# Shaping a minibinder against a biotin/lipoyl-containing protein

The target is a biotin/lipoyl-containing protein from Hyphomicrobiales.

Target sequence: MPGLVVSIAVKEGQKVQAGEALATVEAMKMENVLRAERDLVVSEILVSAGDSLAVDTVMMEFASASSDAA

Starting binder: SKYEKIKEYAKEILKEFPQYDEEDVDSVTDFLYANFKLALAQGGYFPEPEEFAENTLENVKDEKVKKKIVEIYEKGRKAFEKALQ

This is the structural model for those sequences.
């Protein structure tokens, strides 16, 4: 069975910090947390709880939190 | 493909654990691949293996299992890092 999206911890437009939870996925019969690797803004969420993670699945898109450097 | 490389690493590394089968290999491959794609979407930063283990695998209670997932992660990360340049 492919990996499964258990939950989405964020919303479109949400600012996230490095280490903040983005989503929880089931793999190897366990829930594993996918986290932000840097400070970002979630620009688009493309999956929902219950979706499987296929090779071509894109979960989220992001914009840089530092794009507002002015 | 990077997906197939991760799957091969997962098969090889997880065969030491008889409690895991082909479905578990598929799920961990999908999970790690999605994690790497998510990191690419964030600008291509891939956390160090220790950071990944503490943050992403915090719910993995068996340290032997966690260590093996980290081995798969580390190998997959190297494949993705080469592709960035």
């Amino acid at each position: 069975m492919p990996g499964l999206v258990v939950s989405i911890a964020v919303k479109e437009g949400q600012k996230v910090q490095a280490g903040e939870a983005l989503a929880t996925v089931e793999a190897m019969k366990m829930e594993n947390v996918l986290r932000a690797e840097r400070d970002l803004v979630v620009s688009e969420i493309l999956v929902s709880a219950g979706d499987s993670l296929a090779v071509d699945t894109v979960m989220m898109e992001f914009a840089s939190a530092s794009s507002d450097a002015a | 493909s990077k997906y197939e490389k991760i799957k091969e690493y997962a098969k090889e590394i997880l065969k030491e654990f008889p409690q895991y089968d082909e479905e578990d290999v598929d799920s961990v491959t999908d999970f790690l691949y999605a994690n790497f794609k998510l990191a690419l979407a964030q600008g291509g930063y891939f956390p160090e293996p220790e950071e990944f283990a503490e943050n992403t695998l915090e719910n993995v209670k068996d340290e032997k299992v966690k260590k093996k997932i980290v081995e798969i992660y580390e190998k997959g990360r190297k494949a993705f890092e080469k592709a960035l340049q």

Nothing here was measured experimentally; all structures and binding effects are computational predictions.

## Round 1

The starting binder is our first template, the design to beat. Replacements Asp26Glu, Tyr33Ser and Lys37His in its second helix improve it: agree or disagree? Agree, predicted binding is better, and this becomes the template.

Like the lysine, His37 hydrogen-bonds to the backbone of target Val55, but it trades a bond to target Thr57 for packing against Asp56 and Val58. Ser33 still meets target Val55, while position 26 has no steady contact. No single replacement can take the credit.

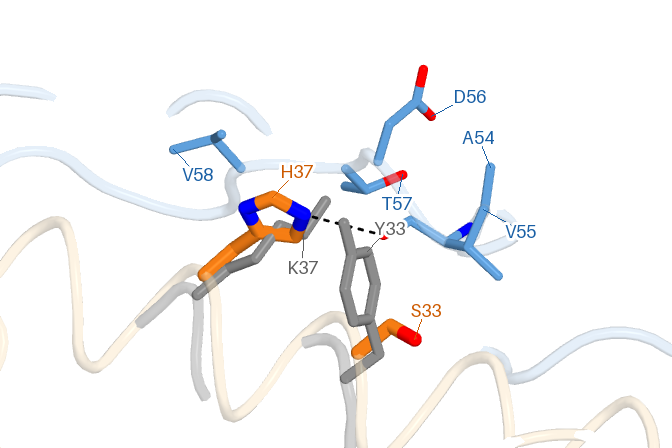
Lys37His and Tyr33Ser beside target Val55 to Val58, with old side chains gray, new ones orange and target residues blue. Only one of the repeated predictions is pictured each time, with dashes for its possible hydrogen bonds; a bond that most other predictions lack is treated as absent in the text.

## Round 2

With Glu26Asp, Val28Leu and His37Gln, would you call the binder stronger or weaker? Neither; predicted binding is comparable, so the template stays.

Gln37 only brushes the target loop that histidine held. Leu28, like valine, rests on target Met28, and Asp26 grazes target Met1. A gain and a loss could be cancelling.

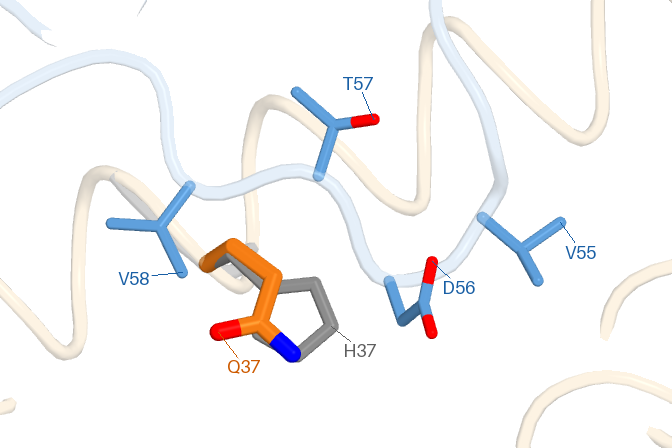
His37Gln with target Val55 to Val58.

## Round 3

True or false: Asp24Thr, Ala34Glu and Val65Ala would favor binding. False; the prediction is far worse, with no reliable placement on the target.

Threonine cannot keep Asp24's salt bridge to target Lys29, and glutamate brings charge near the greasy target Leu53 and Met59. Either might hurt, as might shrinking Val65, which lay near target Met28 and Met30.

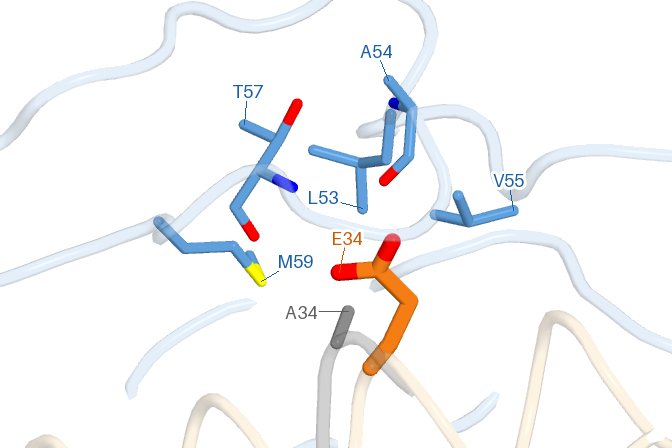
Ala34Glu with target Leu53, Thr57 and Met59.

## Round 4

In which direction do Leu14Phe, Ser33Ile, Glu58Asp and Ile69Met push predicted binding? Downward.

Phe14 reaches target Met28, Met69 stays against it, and Asp58 keeps the salt bridge to target Arg35. But Ile33 scarcely meets target Val55, and the binder's His37 loses its hydrogen bond there. Loosening that loop may outweigh the added packing.

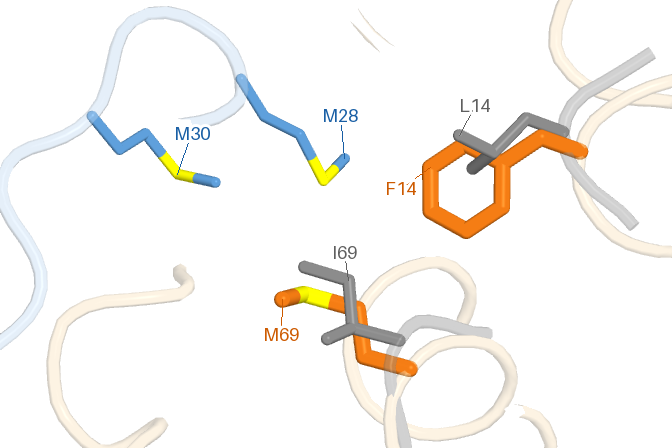
Ile69Met and Leu14Phe with target Met28 and Met30.

## Round 5

Tyr20His, His37Phe and Val65Ile make a better binder: agree or disagree? Disagree; predicted binding is far worse, and no trustworthy complex emerges.

Phenylalanine offers a ring but cannot donate histidine's hydrogen bond to target Val55. Tyr20 and Val65 both lay by target Met28, so the damage could also start there.

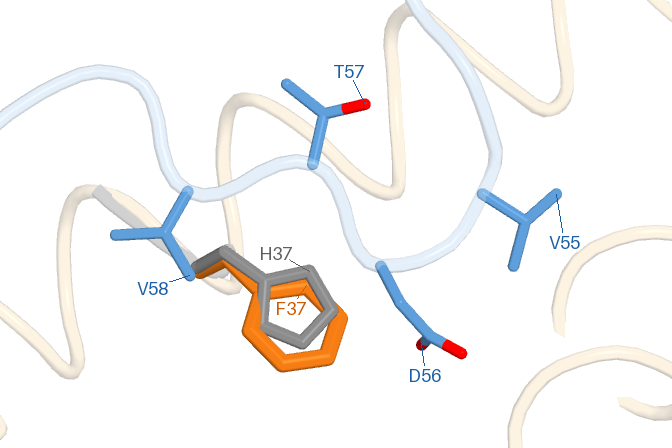
His37Phe with target Val55 to Val58.

## Round 6

Would His37Thr alone give a stronger or weaker binder? Weaker, by prediction.

Thr37 still touches target Val58 but loses the packing on Asp56 and the hydrogen bond to Val55. Threonine is polar, yet probably too short to reach that backbone.

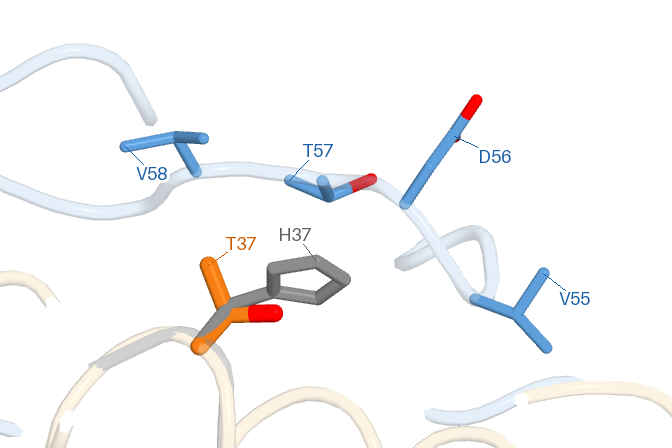
His37Thr with target Val55 to Val58.

## Round 7

True or false: Val28Leu by itself would favor binding. True in the model, and it becomes the template.

Both side chains pack on target Met28, but the longer leucine may fit the flexible methionine more snugly. The binder's Glu26 also gains a hydrogen bond to the backbone of target Met1. This suggests that leucine's companions in round 2 offset its benefit.

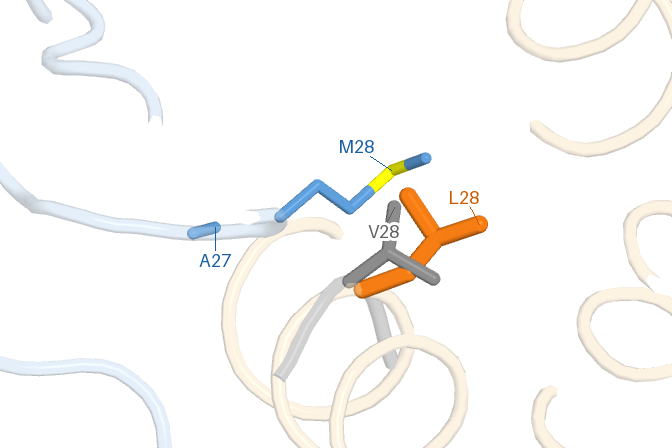
Val28Leu with target Ala27 and Met28.

## Round 8

Which way do Tyr20Trp, Glu26Asp, Leu28Gln and Glu58Phe move predicted binding? Sharply downward, leaving the binder without a dependable position.

Leu28 turns polar and Tyr20 grows bulkier, both beside target Met28. Position 26 shortens where it held target Met1, and position 58 loses the charge that paired with target Arg35. We cannot separate these suspects.

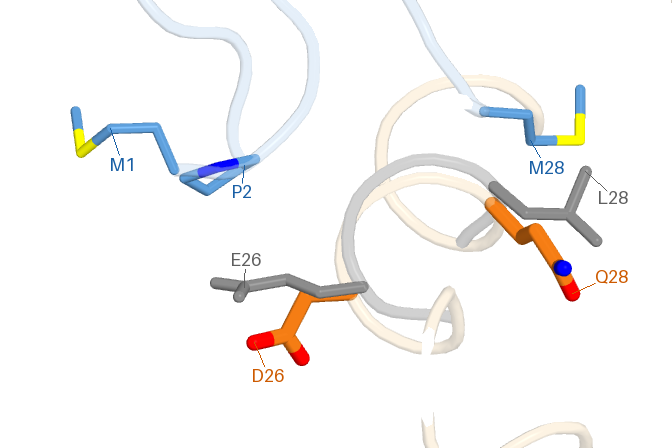
Glu26Asp and Leu28Gln with target Met1, Pro2 and Met28.

## Round 9

Thr56Asn, in the third helix, improves the binder: agree or disagree? Disagree; predicted binding is about equal, and the replacement is dropped.

Threonine skimmed the target strand from Asn32 to Leu34, whereas asparagine hydrogen-bonds to the backbone of Val33. Why no gain? Perhaps the new bond merely replaces bonds to water.

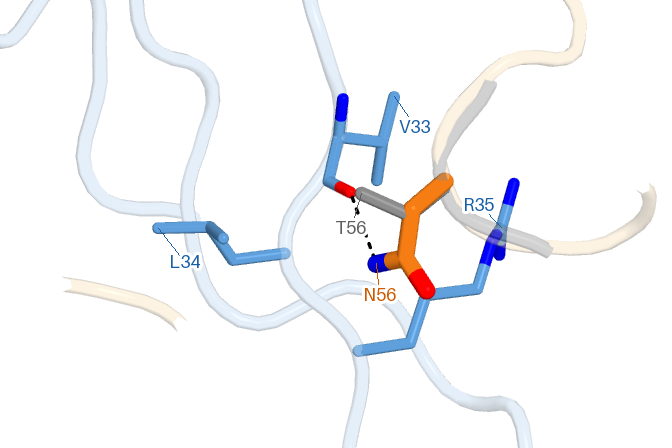
Thr56Asn with target Val33, Leu34 and Arg35.

## Round 10

Does Gln42Tyr leave the binder stronger or weaker? The prediction is weaker.

Tyrosine keeps the packing on target Glu37, Leu40 and Phe62, but hydrogen bonds to Glu37 and Arg38 disappear. Farther away, the binder's Ile13 and Tyr20 lose target Met28. This site at the end of the second helix seems to prefer a slender amide to a rigid ring.

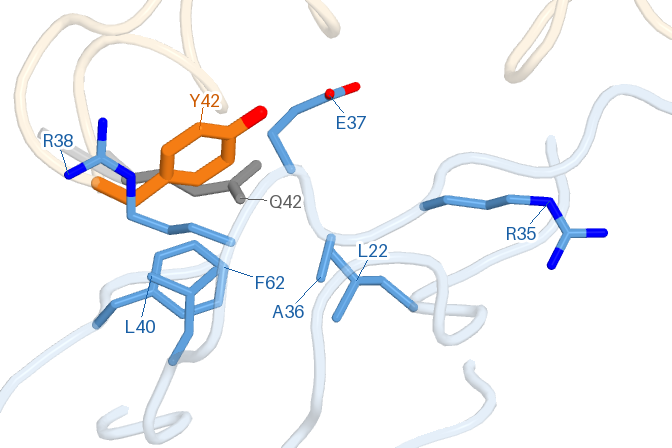
Gln42Tyr with target Glu37, Arg38, Leu40 and Phe62.

## Round 11

True or false: Tyr3Phe, Ser27Gln and Phe31Tyr would favor binding. False; they are predicted to disfavor it.

Phe3 keeps target Val55 but loses Asp56. Gln27 retains the hydrogen bond to target Met28 and adds Pro2 and Gly3, while Tyr31 adds target Leu34. These extra contacts do not explain the decline, though placing a hydroxyl on a largely nonpolar patch may be costly.

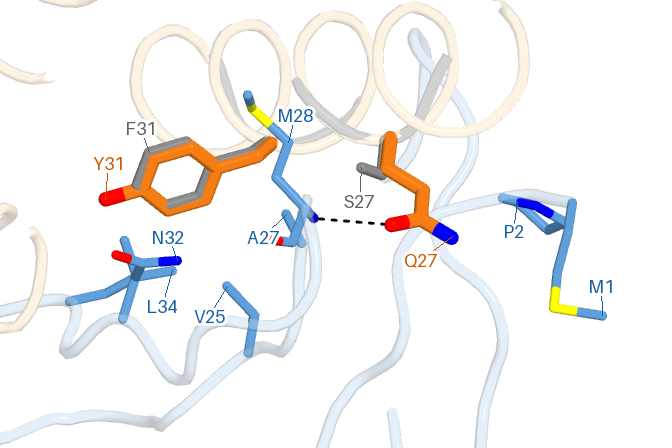
Ser27Gln and Phe31Tyr with target Pro2, Val25, Ala27, Met28 and Leu34.

## Round 12

Where do Asp24Ile, Ser33Val and Glu58Tyr send predicted binding? Far downward.

Ile24 still packs on target Met28 and Tyr58 settles on target Val33, but the salt bridges to target Lys29 and Arg35 are gone. Val33 in the binder slips off target Val55, and backbone bonds from binder Glu26 and His37 vanish. New polar contacts to target Asp56 apparently cannot compensate.

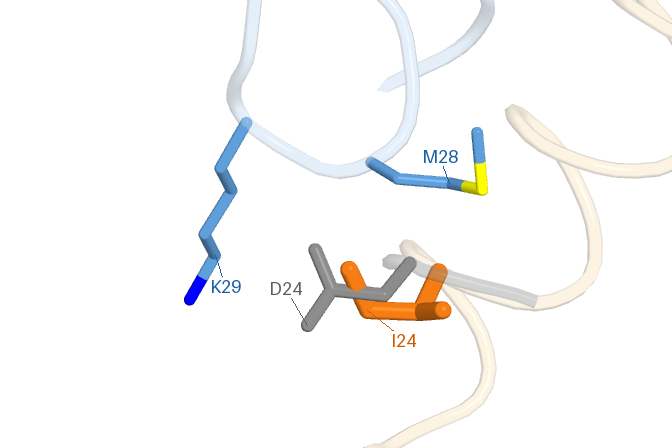
Asp24Ile with target Met28 and Lys29.

## Round 13

Asp21Glu makes a better binder: agree or disagree? Disagree; the two are predicted to be about equal, so the template stands.

Aspartate in this loop only grazed target Lys29, and glutamate finds no lasting partner. There was probably little to lose.

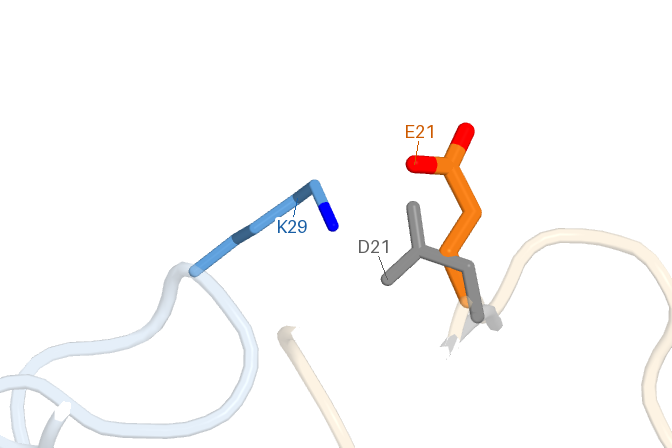
Asp21Glu with target Lys29.

## Round 14

Is the binder stronger or weaker with Val60Leu? Neither; the prediction is much as before, and valine stays.

Both loop residues lean on target Met30. Enlarging a hydrophobic side chain presumably helps only where there is a gap to fill.

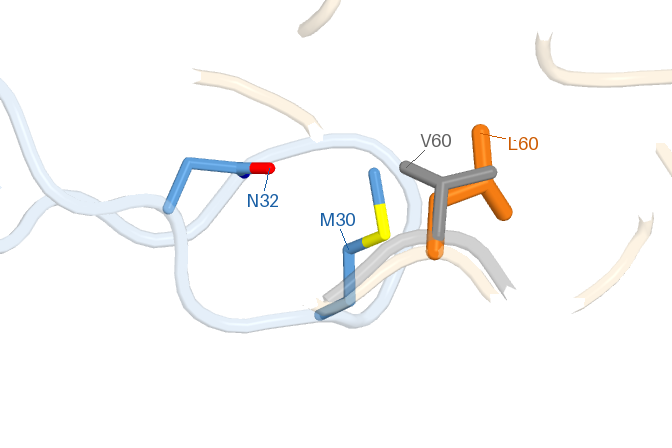
Val60Leu with target Met30 and Asn32.

## Round 15

True or false: Tyr45Pro would favor binding. True, as computed, and we have a new template.

Neither residue does more than brush target Glu37 and Arg38. However, the neighboring Gly44 gains a backbone hydrogen bond to target Arg38, although binder Leu38 loses target Leu22. Proline restricts the backbone and may hold this loop in a useful shape.

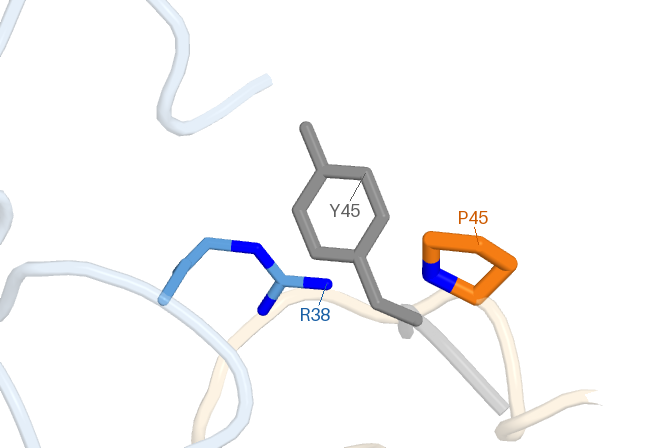
Tyr45Pro with target Arg38.

## Round 16

In which direction does Asn35His push predicted binding? Nowhere; it stays put, as does the template.

Histidine packs on target Leu34, which asparagine hardly reached, and binder Leu38 regains target Leu22. The closer fit brings no clear benefit by itself.

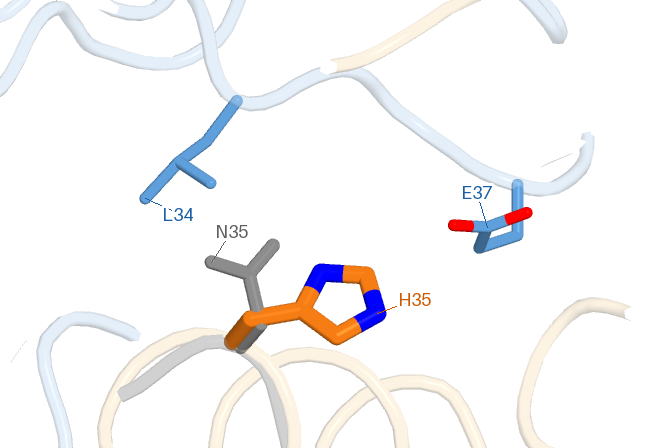
Asn35His with target Leu34 and Glu37.

## Round 17

Tyr3Ser, Ser27Ala and Phe31Ile improve on the template: agree or disagree? Disagree; predicted binding is far worse.

Alanine lacks the hydroxyl that bonded to the backbone of target Met28, and Ser3 loses target Asp56. Ile31 meets the same target residues as phenylalanine, without its broad face. Binder Glu26 also releases target Met1 and Pro2, so several losses may add up.

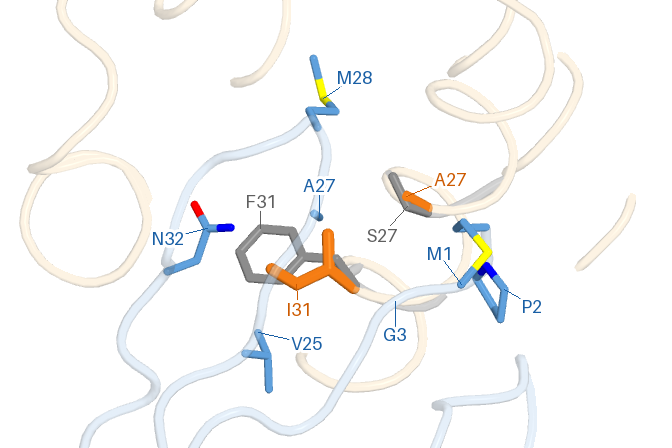
Ser27Ala and Phe31Ile with target Met1, Pro2, Val25, Ala27, Met28 and Asn32.

## Round 18

Would Asn35His, Thr56Asn, Glu58Pro and Glu74Ala together make the binder stronger or weaker? Stronger, in prediction, and all are carried forward.

His35 packs on target Leu34. Asn56 hydrogen-bonds to the backbone of target Val33 through both its side chain and its own backbone. Pro58 gives up the salt bridge to target Arg35 and rests on Val33, while position 74 has no steady contact either way.

Binder Phe31 and Leu38 also extend their hydrophobic packing. Since the first two replacements were neutral alone, the gain may come from the other two or from the combination.

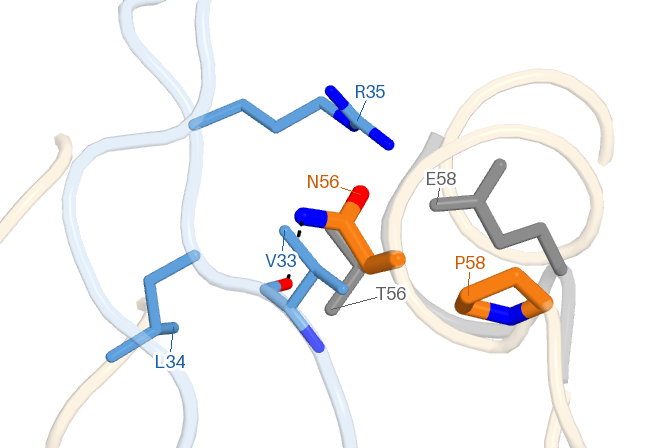
Thr56Asn and Glu58Pro with target Val33, Leu34 and Arg35.

## Round 19

True or false: Glu26Asp, Asp30Tyr, Ser33Leu and Gly43Asn would favor binding. False; predicted binding is worse.

The shorter Asp26 loses target Met1 and Pro2. Tyr30 reaches target Ala54 and Val55 but forfeits aspartate's hydrogen bond to the backbone of Gly3. Leu33 stays on target Val55, and Asn43 makes a backbone bond to target Arg38. The weakened hold on the start of the target chain is a plausible cause.

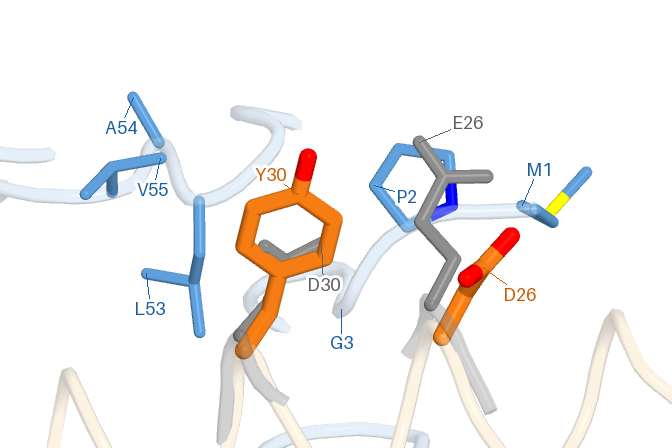
Asp30Tyr and Glu26Asp with target Met1 to Gly3 and Leu53 to Val55.

## What this target wants

The best design comes from round 18, with a confidently modelled interface and far better predicted binding than the start.

Final binder: SKYEKIKEYAKEILKEFPQYDEEDVESLTDFLSAHFHLALAQGGPFPEPEEFAENNLPNVKDEKVKKKIVEIYAKGRKAFEKALQ

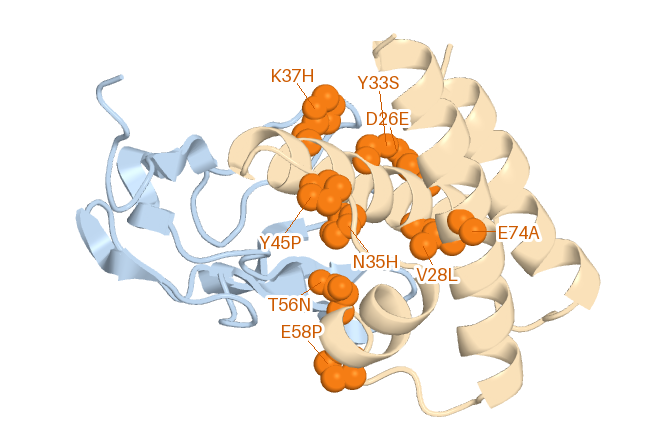
The final complex, with the target pale blue, the binder pale orange and side chains that differ from the start as orange spheres.

The predictions favor an interface carried by the binder's second helix. Leu28, supported by Ile13, Tyr20 and Ile69, surrounds target Met28 with hydrophobic surface. Phe31 covers target Val25, Ala27 and Leu34, and Leu38 meets target Leu22, Leu34, Met60 and Phe62.

Around this packing, the favored polar side chains are those that reach the target's backbone. The clearest cases are His37 to target Val55 and Gln42 to target Glu37, each tested alone. Glu26, Ser27, Asp30 and the Asp24 salt bridge to target Lys29 also look worth keeping, though they were changed only in groups. In the binder's loops, proline is favored at 45 and fits at 58, alongside His35 and Asn56.

The predictions argue against threonine at 37 and tyrosine at 42 and, less certainly, against shortening Glu26 or removing the charge at 24. Conservative replacements at 21 and 60 offer little, and extra contacts alone do not ensure better predicted binding.